Interface mutations in a minibinder designed against a 4Fe-4S ferredoxin

The target is a 4Fe-4S ferredoxin, a member of a family of small iron-sulfur proteins that carry electrons. Its binding site spans short helices and cysteine-containing loops, where exposed hydrophobic side chains lie among polar and charged ones.

Target sequence: MKEYKGVPREKIPWYPRVDYDKCVGCRQCFEFCGNNVYEWDDENNHPVVRNPNNCVINCIACAKICPQEAISFPSKEKIEEVVKQLKGE

Starting binder, 92 residues: GLSKNVLRKMRRMKRRAKKKVVRYMKKDPFMSKREARRADRVMDKMPYSQVMALLIGGQVMAGEGDDLPEEVKENHIRNYYRVARKIKRAIN

Predicted complex (target, then binder):
């Protein structure tokens, strides 16, 4: 089981969020990500975050390459807060 | 469909990435000096995502960029060499 700072990875909400109003269907995030985070919705022509827990914590590469800035991630501060709370439980 | 504005932005981003990647390739023994010079034209024909993989991995190898977990760095470097090998094959 993969962990981040002593917490199971699946309990940490680090994964991309896609703004479909900004997305233009260029497929670049889907083709780029080597961790199979995305699948492609051919009907609607946009990515789907199918495997959110495959995203490696602190990786934002897909956001950097998106030409429409349609992809965002939580702040590092919010993730560290979540980890701290889960450890205190 | 992709608008002309989006395509122009993607071309600009790819062009900027190519310039940086050539610099990284010239510093890397994996690429000869001749291969690094020729890589530019090969990248013109490559998908945007593959050129960006070279950029991101090159930045990691150069010590440029964010403080990332080692697993993420290793993944980016692996992707860099996967694409760089494609370029070497295309040059030959």
């Amino acid at each position: 089981m993969k962990e981040y700072k002593g917490v199971p990875r699946e309990k940490i909400p680090w994964y991309p969020r896609v703004d479909y109003d900004k997305c233009v269907g260029c497929r670049q995030c889907f083709e780029f990500c080597g961790n199979n985070v995305y699948e492609w919705d051919d009907e609607n022509n946009h990515p789907v975050v199918r495997n959110p827990n495959n995203c490696v914590i602190n990786c934002i590469a897909c956001a950097k390459i998106c030409p429409q800035e349609a992809i965002s991630f939580p702040s590092k501060e919010k993730i560290e807060e979540v980890v701290k709370q889960l450890k205190g439980e | 469909g992709l608008s002309k504005n989006v395509l122009r932005k993607m071309r600009r981003m790819k062009r900027r990435a190519k310039k940086k990647v050539v610099r990284y390739m010239k510093k890397d023994p994996f690429m000869s000096k001749r291969e690094a010079r020729r890589a530019d034209r090969v990248m013109d024909k490559m998908p945007y995502s593959q050129v960006m993989a070279l950029l991101i991995g090159g930045q990691v190898m150069a010590g440029e960029g964010d403080d990332l977990p080692e697993e993420v760095k290793e993944n980016h470097i692996r992707n860099y060499y996967r694409v760089a090998r494609k370029i070497k094959r295309a040059i030959n």

All structures and effects on binding described here are computational predictions, presumably reasonable but not measured.

At the start, binder helix 1 lies against target Val24, Cys26 and Pro67. Helix 3 covers target Gln28, Glu31, Phe32, Ala61 and Ile65, while the following loop and helix 4 reach target Lys2, Val56, Asn58 and Cys59. All mutations are in the binder, and each mutant is made from, and compared with, the best design so far.

Mutant 1 is Val6Leu/Ser49Asp/Glu71Asp. Originally, Val6 touches target Val24, Ser49 meets target Gln28, Glu31 and Phe32, and Glu71 pairs with target Lys2 while resting on Val56. The modelled interface deteriorates sharply, and the mutant is discarded. Leu6 adds contacts with target Pro67 and Gln68, but Asp49 places a negative charge beside target Glu31, and the shorter Asp71 loses the salt bridge. Either electrostatic change could be responsible.

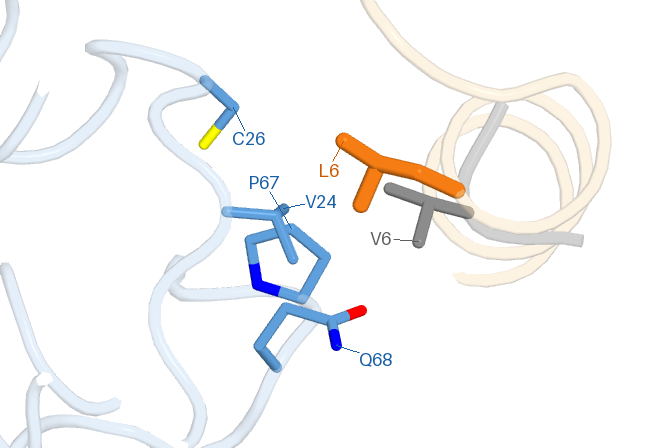
Val6Leu near target Val24, Cys26, Pro67 and Gln68, with the old side chain gray, the new one orange and target residues blue. These views use one predicted model apiece and draw its polar contacts as dashes; the description keeps to bonds found in a majority of the models.

Mutant 2, Val6Leu/Asp67Asn, pairs the same change beside target Val24 with one at a loop aspartate that grazes target Lys76. The modelled interface improves, and both mutations are kept. Leu6 now rests on target Pro67, and Asn67 has no stable partner. Elsewhere, binder Asn75 gains a hydrogen bond to target Asn35 and contact with Val56, so the benefit may be indirect.

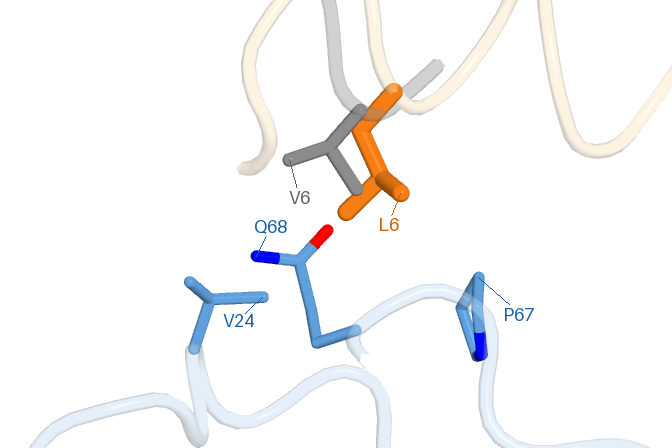
Val6Leu with target Val24, Pro67 and Gln68.

Mutant 3, Pro69Asp, replaces a loop proline lying against target Asn58. This improves the modelled interface and is carried forward. Asp69 forms a hydrogen bond with the same asparagine, whose amide probably suits a polar partner better than a proline ring.

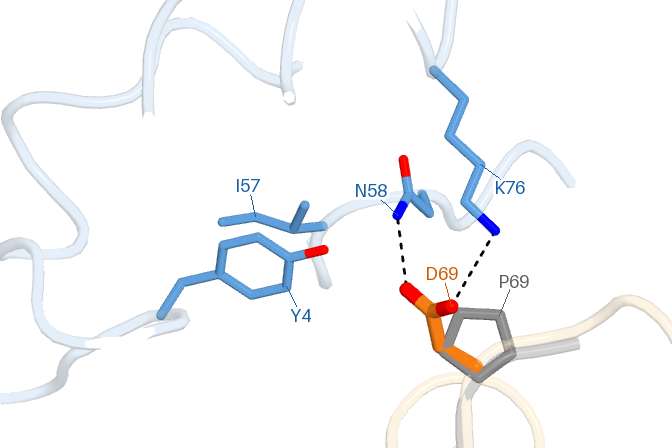
Pro69Asp with target Tyr4, Ile57, Asn58 and Lys76.

In mutant 4, Lys9Phe/Glu71Asp, the replaced residues make a hydrogen bond to the backbone of target Pro67 and a salt bridge to target Lys2, respectively. The modelled interface is essentially unchanged, so neither mutation is kept. Phe9 leans on target Pro67, Asp71 only brushes target Val56, and binder Asn79 and Arg82 gain hydrogen bonds to the backbone of target Phe32. The salt bridge seems dispensable here, which makes Asp49 the likelier liability in mutant 1.

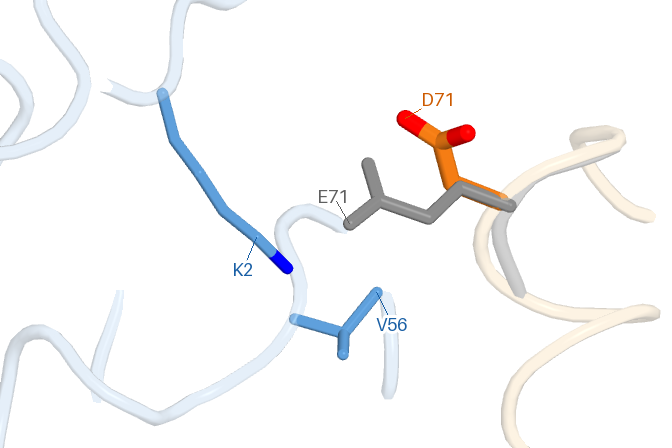
Glu71Asp with target Lys2 and Val56.

Mutant 5 is Tyr48Phe/Asp69His. Binder Tyr48, in helix 3, lies against target Gln28 and Ile65 and hydrogen-bonds to the latter's backbone, while Asp69 bonds to target Asn58. Here the modelled interface deteriorates, and the pair is dropped. His69 still bonds to target Asn58, but Phe48 retains only the contact with target Gln28. Loss of the tyrosine hydroxyl is a plausible cause, although it is not tested alone.

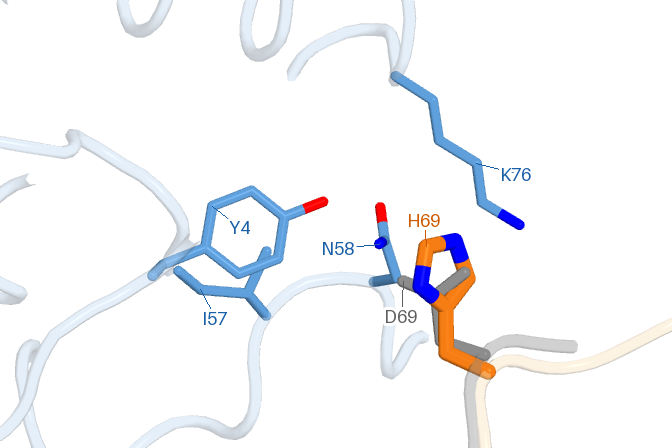
Asp69His with target Tyr4, Ile57, Asn58 and Lys76.

Mutant 6, Ser49Ala, removes the hydroxyl from a residue nestled among target Gln28, Glu31 and Phe32. The modelled interface holds steady, and serine stays. Alanine preserves all these contacts, including the hydrogen bond to target Gln28, which comes from the binder's backbone and so should need no hydroxyl.

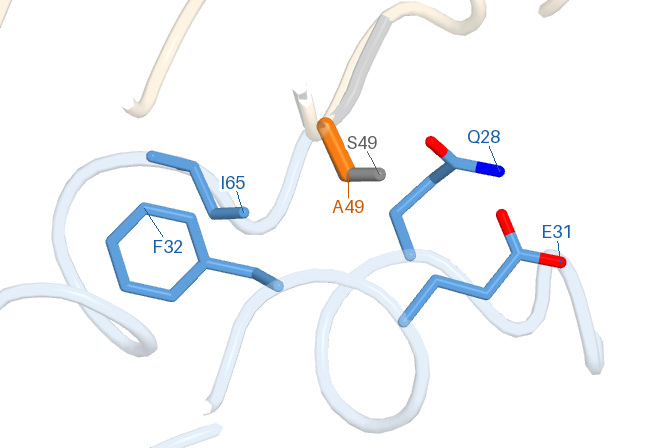
Ser49Ala with target Gln28, Glu31, Phe32 and Ile65.

Mutant 7, Leu6Val, reverts the helix 1 residue that touches target Pro67. With no appreciable change in the modelled interface, leucine is retained. Valine returns to target Val24, apparently trading one hydrophobic contact for an equivalent one. This suggests that Asp67Asn contributes more to mutant 2, though the background now includes Asp69.

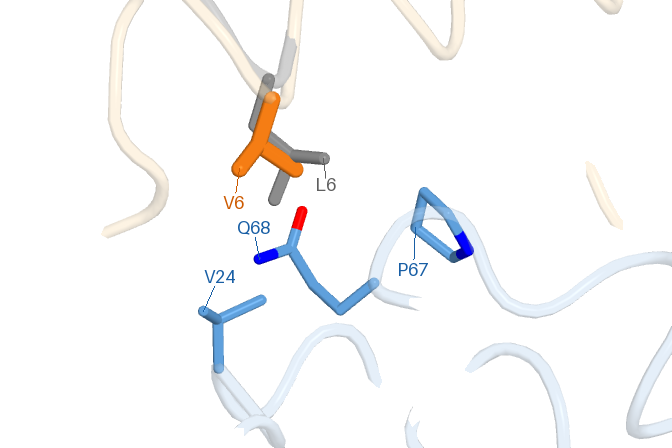
Leu6Val with target Val24, Pro67 and Gln68.

Mutant 8, Tyr48Asn/Ile56Thr/Glu71Met, alters the tyrosine on target Gln28 and Ile65, the isoleucine on target Phe32 and Ala61, and the glutamate paired with target Lys2. The modelled interface deteriorates severely, and the mutant is rejected. The binder can no longer be placed reliably, so its new contacts are unknown. Smaller, more polar residues at positions 48 and 56 may deprive helix 3 of hydrophobic packing.

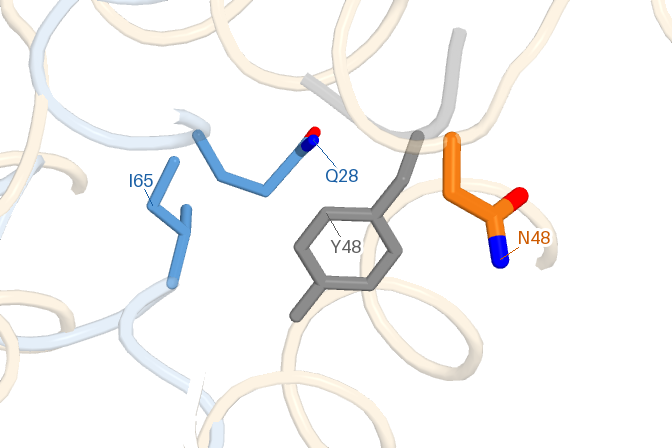
Tyr48Asn, superimposed on the earlier design's pose, with target Gln28 and Ile65.

Mutant 9, Leu68Glu, changes a loop residue with no persistent target contact. The modelled interface neither improves nor deteriorates, and the mutation is set aside. Glu68 does form a salt bridge with target Lys64, but the cost of drawing both charges away from water may offset their attraction.

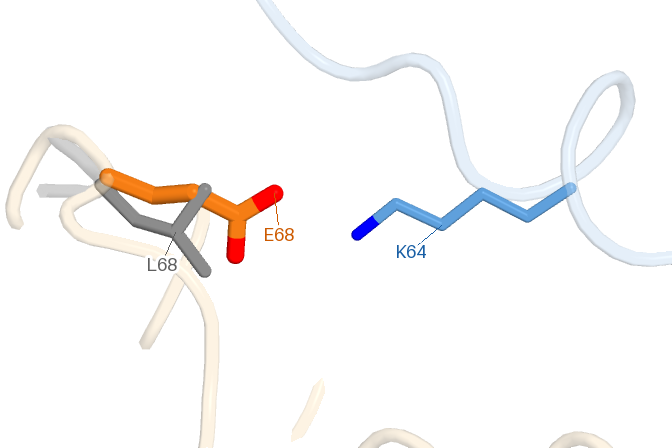
Leu68Glu with target Lys64.

Mutant 10 is Leu2Met/Ala53Asp/Asn67Ser. Beforehand, Leu2 touches target Cys26, Ala53 in helix 3 sits on target Phe32, and Asn67 at most grazes target Lys76. A large deterioration of the modelled interface follows, and nothing is kept. The binder shifts, the new residues make only glancing contacts, and binder Ser49 loses target Gln28 and Glu31. A likely cause is the carboxylate of Asp53, which is poorly suited to a nonpolar aromatic surface.

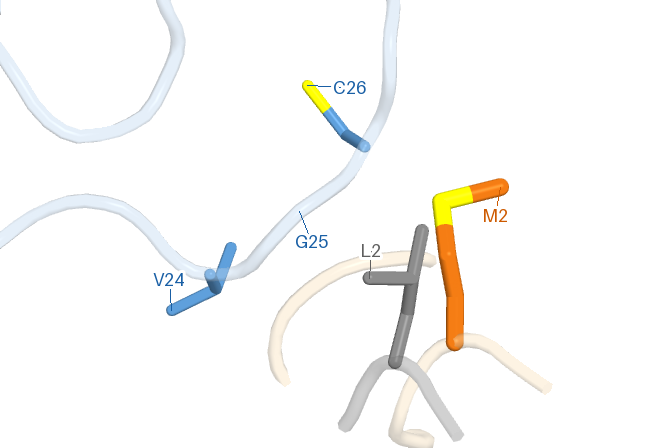
Leu2Met with target Val24, Gly25 and Cys26.

Mutant 11, Leu2Met/Ala53Val, again replaces the residues touching target Cys26 and Phe32. The modelled interface is about as good as before, and the best design so far stands. Both contacts survive, and binder Ser49 and Gln50 gain hydrogen bonds to target Glu31. Tolerance of Met2 and a nonpolar Val53 points toward Asp53 as the problem in mutant 10, without excluding Ser67.

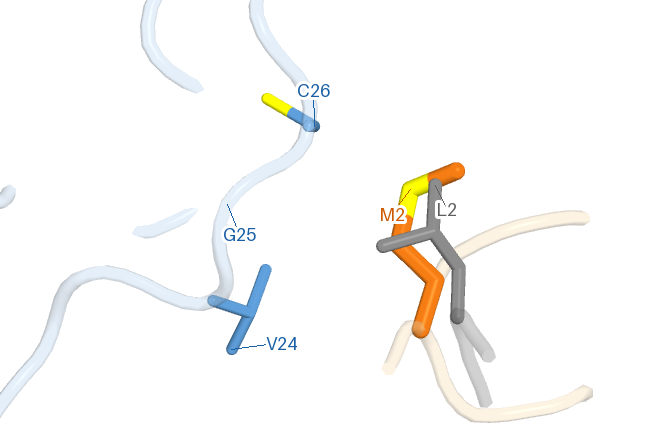
Leu2Met beside target Val24, Gly25 and Cys26.

In mutant 12, Tyr48Asp/Ile56Pro/Asn75Glu, the original tyrosine contacts target Gln28 and Ile65, the isoleucine target Phe32 and Ala61, and the asparagine target Asn35 and Val56. The modelled interface deteriorates greatly, and the mutations are abandoned. No dependable arrangement of the complex emerges. Proline may distort helix 3, and the new carboxylates cannot donate hydrogen bonds as tyrosine and asparagine can, but these effects are not separable.

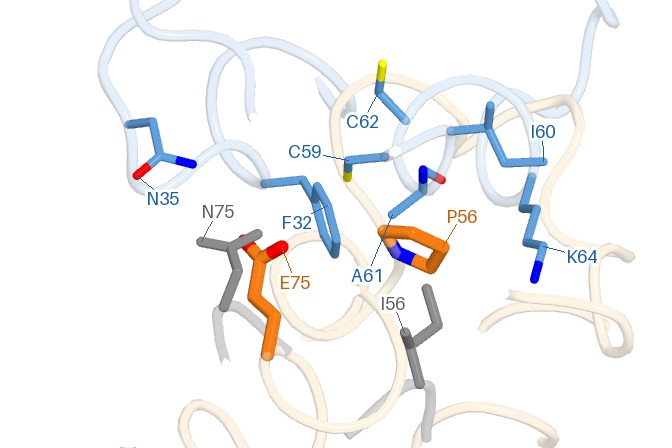
Asn75Glu and Ile56Pro, overlaid on the earlier design's pose, with target residues including Phe32, Asn35, Cys59 and Ala61.

Mutant 13, Asn5Arg/Ile77Lys, changes residues in helices 1 and 4 that have no regular partner on the target. It leaves the modelled interface much as it was and is not adopted. Neither new side chain engages the target, which probably explains why the added positive charge matters little.

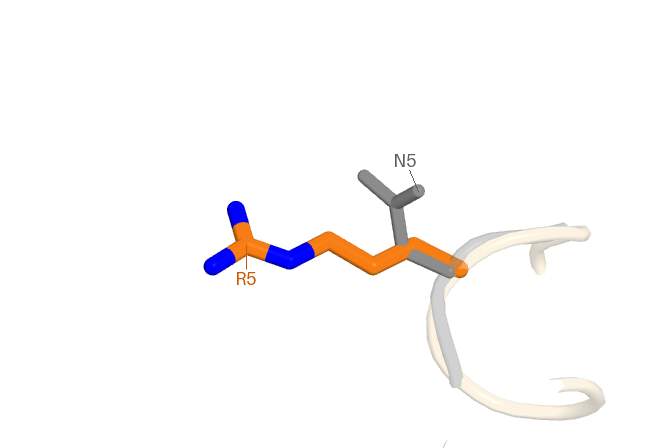
Asn5Arg, with no target residue near enough to be drawn.

Mutant 14, Ile56Ser, changes only the helix 3 residue lying on target Phe32 and Ala61. The modelled interface deteriorates, so isoleucine remains. Serine scarcely reaches target Phe32, suggesting that this position needs nonpolar bulk, a reading consistent with mutants 8 and 12.

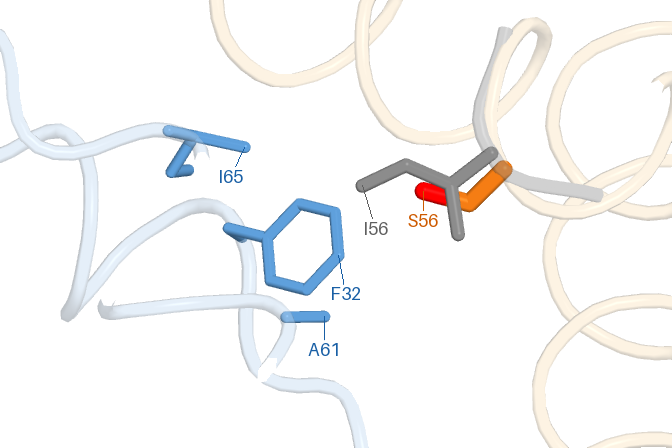
Ile56Ser with target Phe32, Ala61 and Ile65.

Mutant 15 is Pro47Ser/Ser49Ala/Gln50Tyr, around the start of helix 3. Pro47 brushes target Glu31, Ser49 contacts target Gln28, Glu31 and Phe32, and Gln50 has no lasting contact. Together the mutations improve the modelled interface, and all are carried forward. Ser47 hydrogen-bonds to target Glu31, Tyr50 lies against that same residue, and Ala49 keeps the serine's contacts. Binder Asn79 and Arg82 also bond to the backbone of target Phe32, and Arg82 to that of Glu31. Since Ser49Ala alone is neutral, the gain probably involves position 47, position 50 or both.

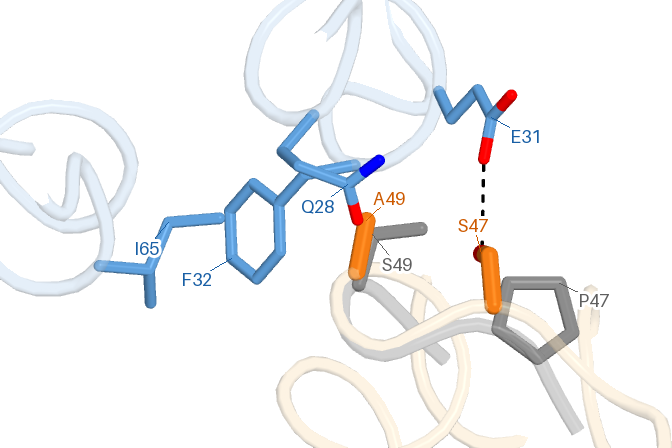
Ser49Ala and Pro47Ser with target Gln28, Glu31, Phe32 and Ile65.

Mutant 16, Ala53Gly/Arg78Pro, replaces the alanine on target Phe32 and a helix 4 arginine that skims target Asn35 and Val56. The modelled interface deteriorates steeply, and the mutant is discarded. Gly53 hardly meets target Phe32, Pro78 makes no stable contact, and binder Ser47 loses its bond to target Glu31. Glycine and proline both tend to destabilize helices, so either could contribute.

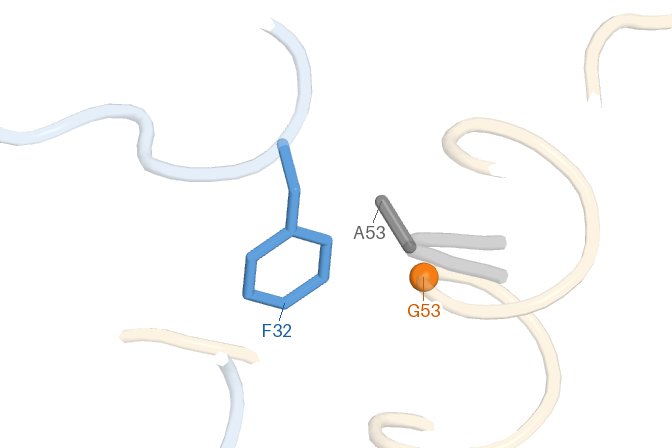
Ala53Gly with target Phe32.

The best design overall is mutant 15, which carries Val6Leu/Pro47Ser/Ser49Ala/Gln50Tyr/Asp67Asn/Pro69Asp relative to the start. Its modelled interface is greatly improved over the starting one and is predicted with confidence.

Final binder: GLSKNLLRKMRRMKRRAKKKVVRYMKKDPFMSKREARRADRVMDKMSYAYVMALLIGGQVMAGEGDNLDEEVKENHIRNYYRVARKIKRAIN

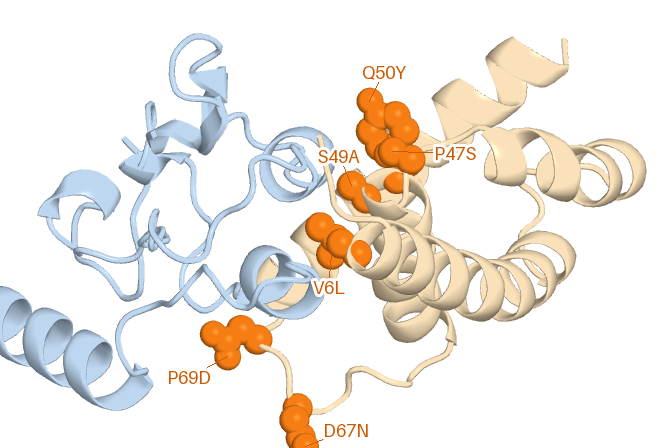
The final complex, with the target pale blue, the binder pale orange and side chains that differ from the start shown as orange spheres.

The predictions favor a binder whose helix 3 covers target Phe32 and Ile65 with nonpolar side chains. The clearest case is binder position 56, where isoleucine outperforms serine. Position 49 accepts serine or alanine. Combined mutants further suggest alanine or valine at 53, and tyrosine at 48, where it both packs and bonds to the target backbone.

Around this core, the predictions favor a hydrogen-bonding partner for target Asn58, such as binder Asp69, the pairing of binder Ser47 and Tyr50 beside target Glu31, and probably asparagine over aspartate at binder position 67. An extra peripheral salt bridge or charges away from the interface bring no predicted gain in binding. The changes to avoid, inferred mostly from combined mutants, are acidic residues at binder positions 49 and 53, small polar residues at 48 and 56, and proline or glycine within the contacting helices.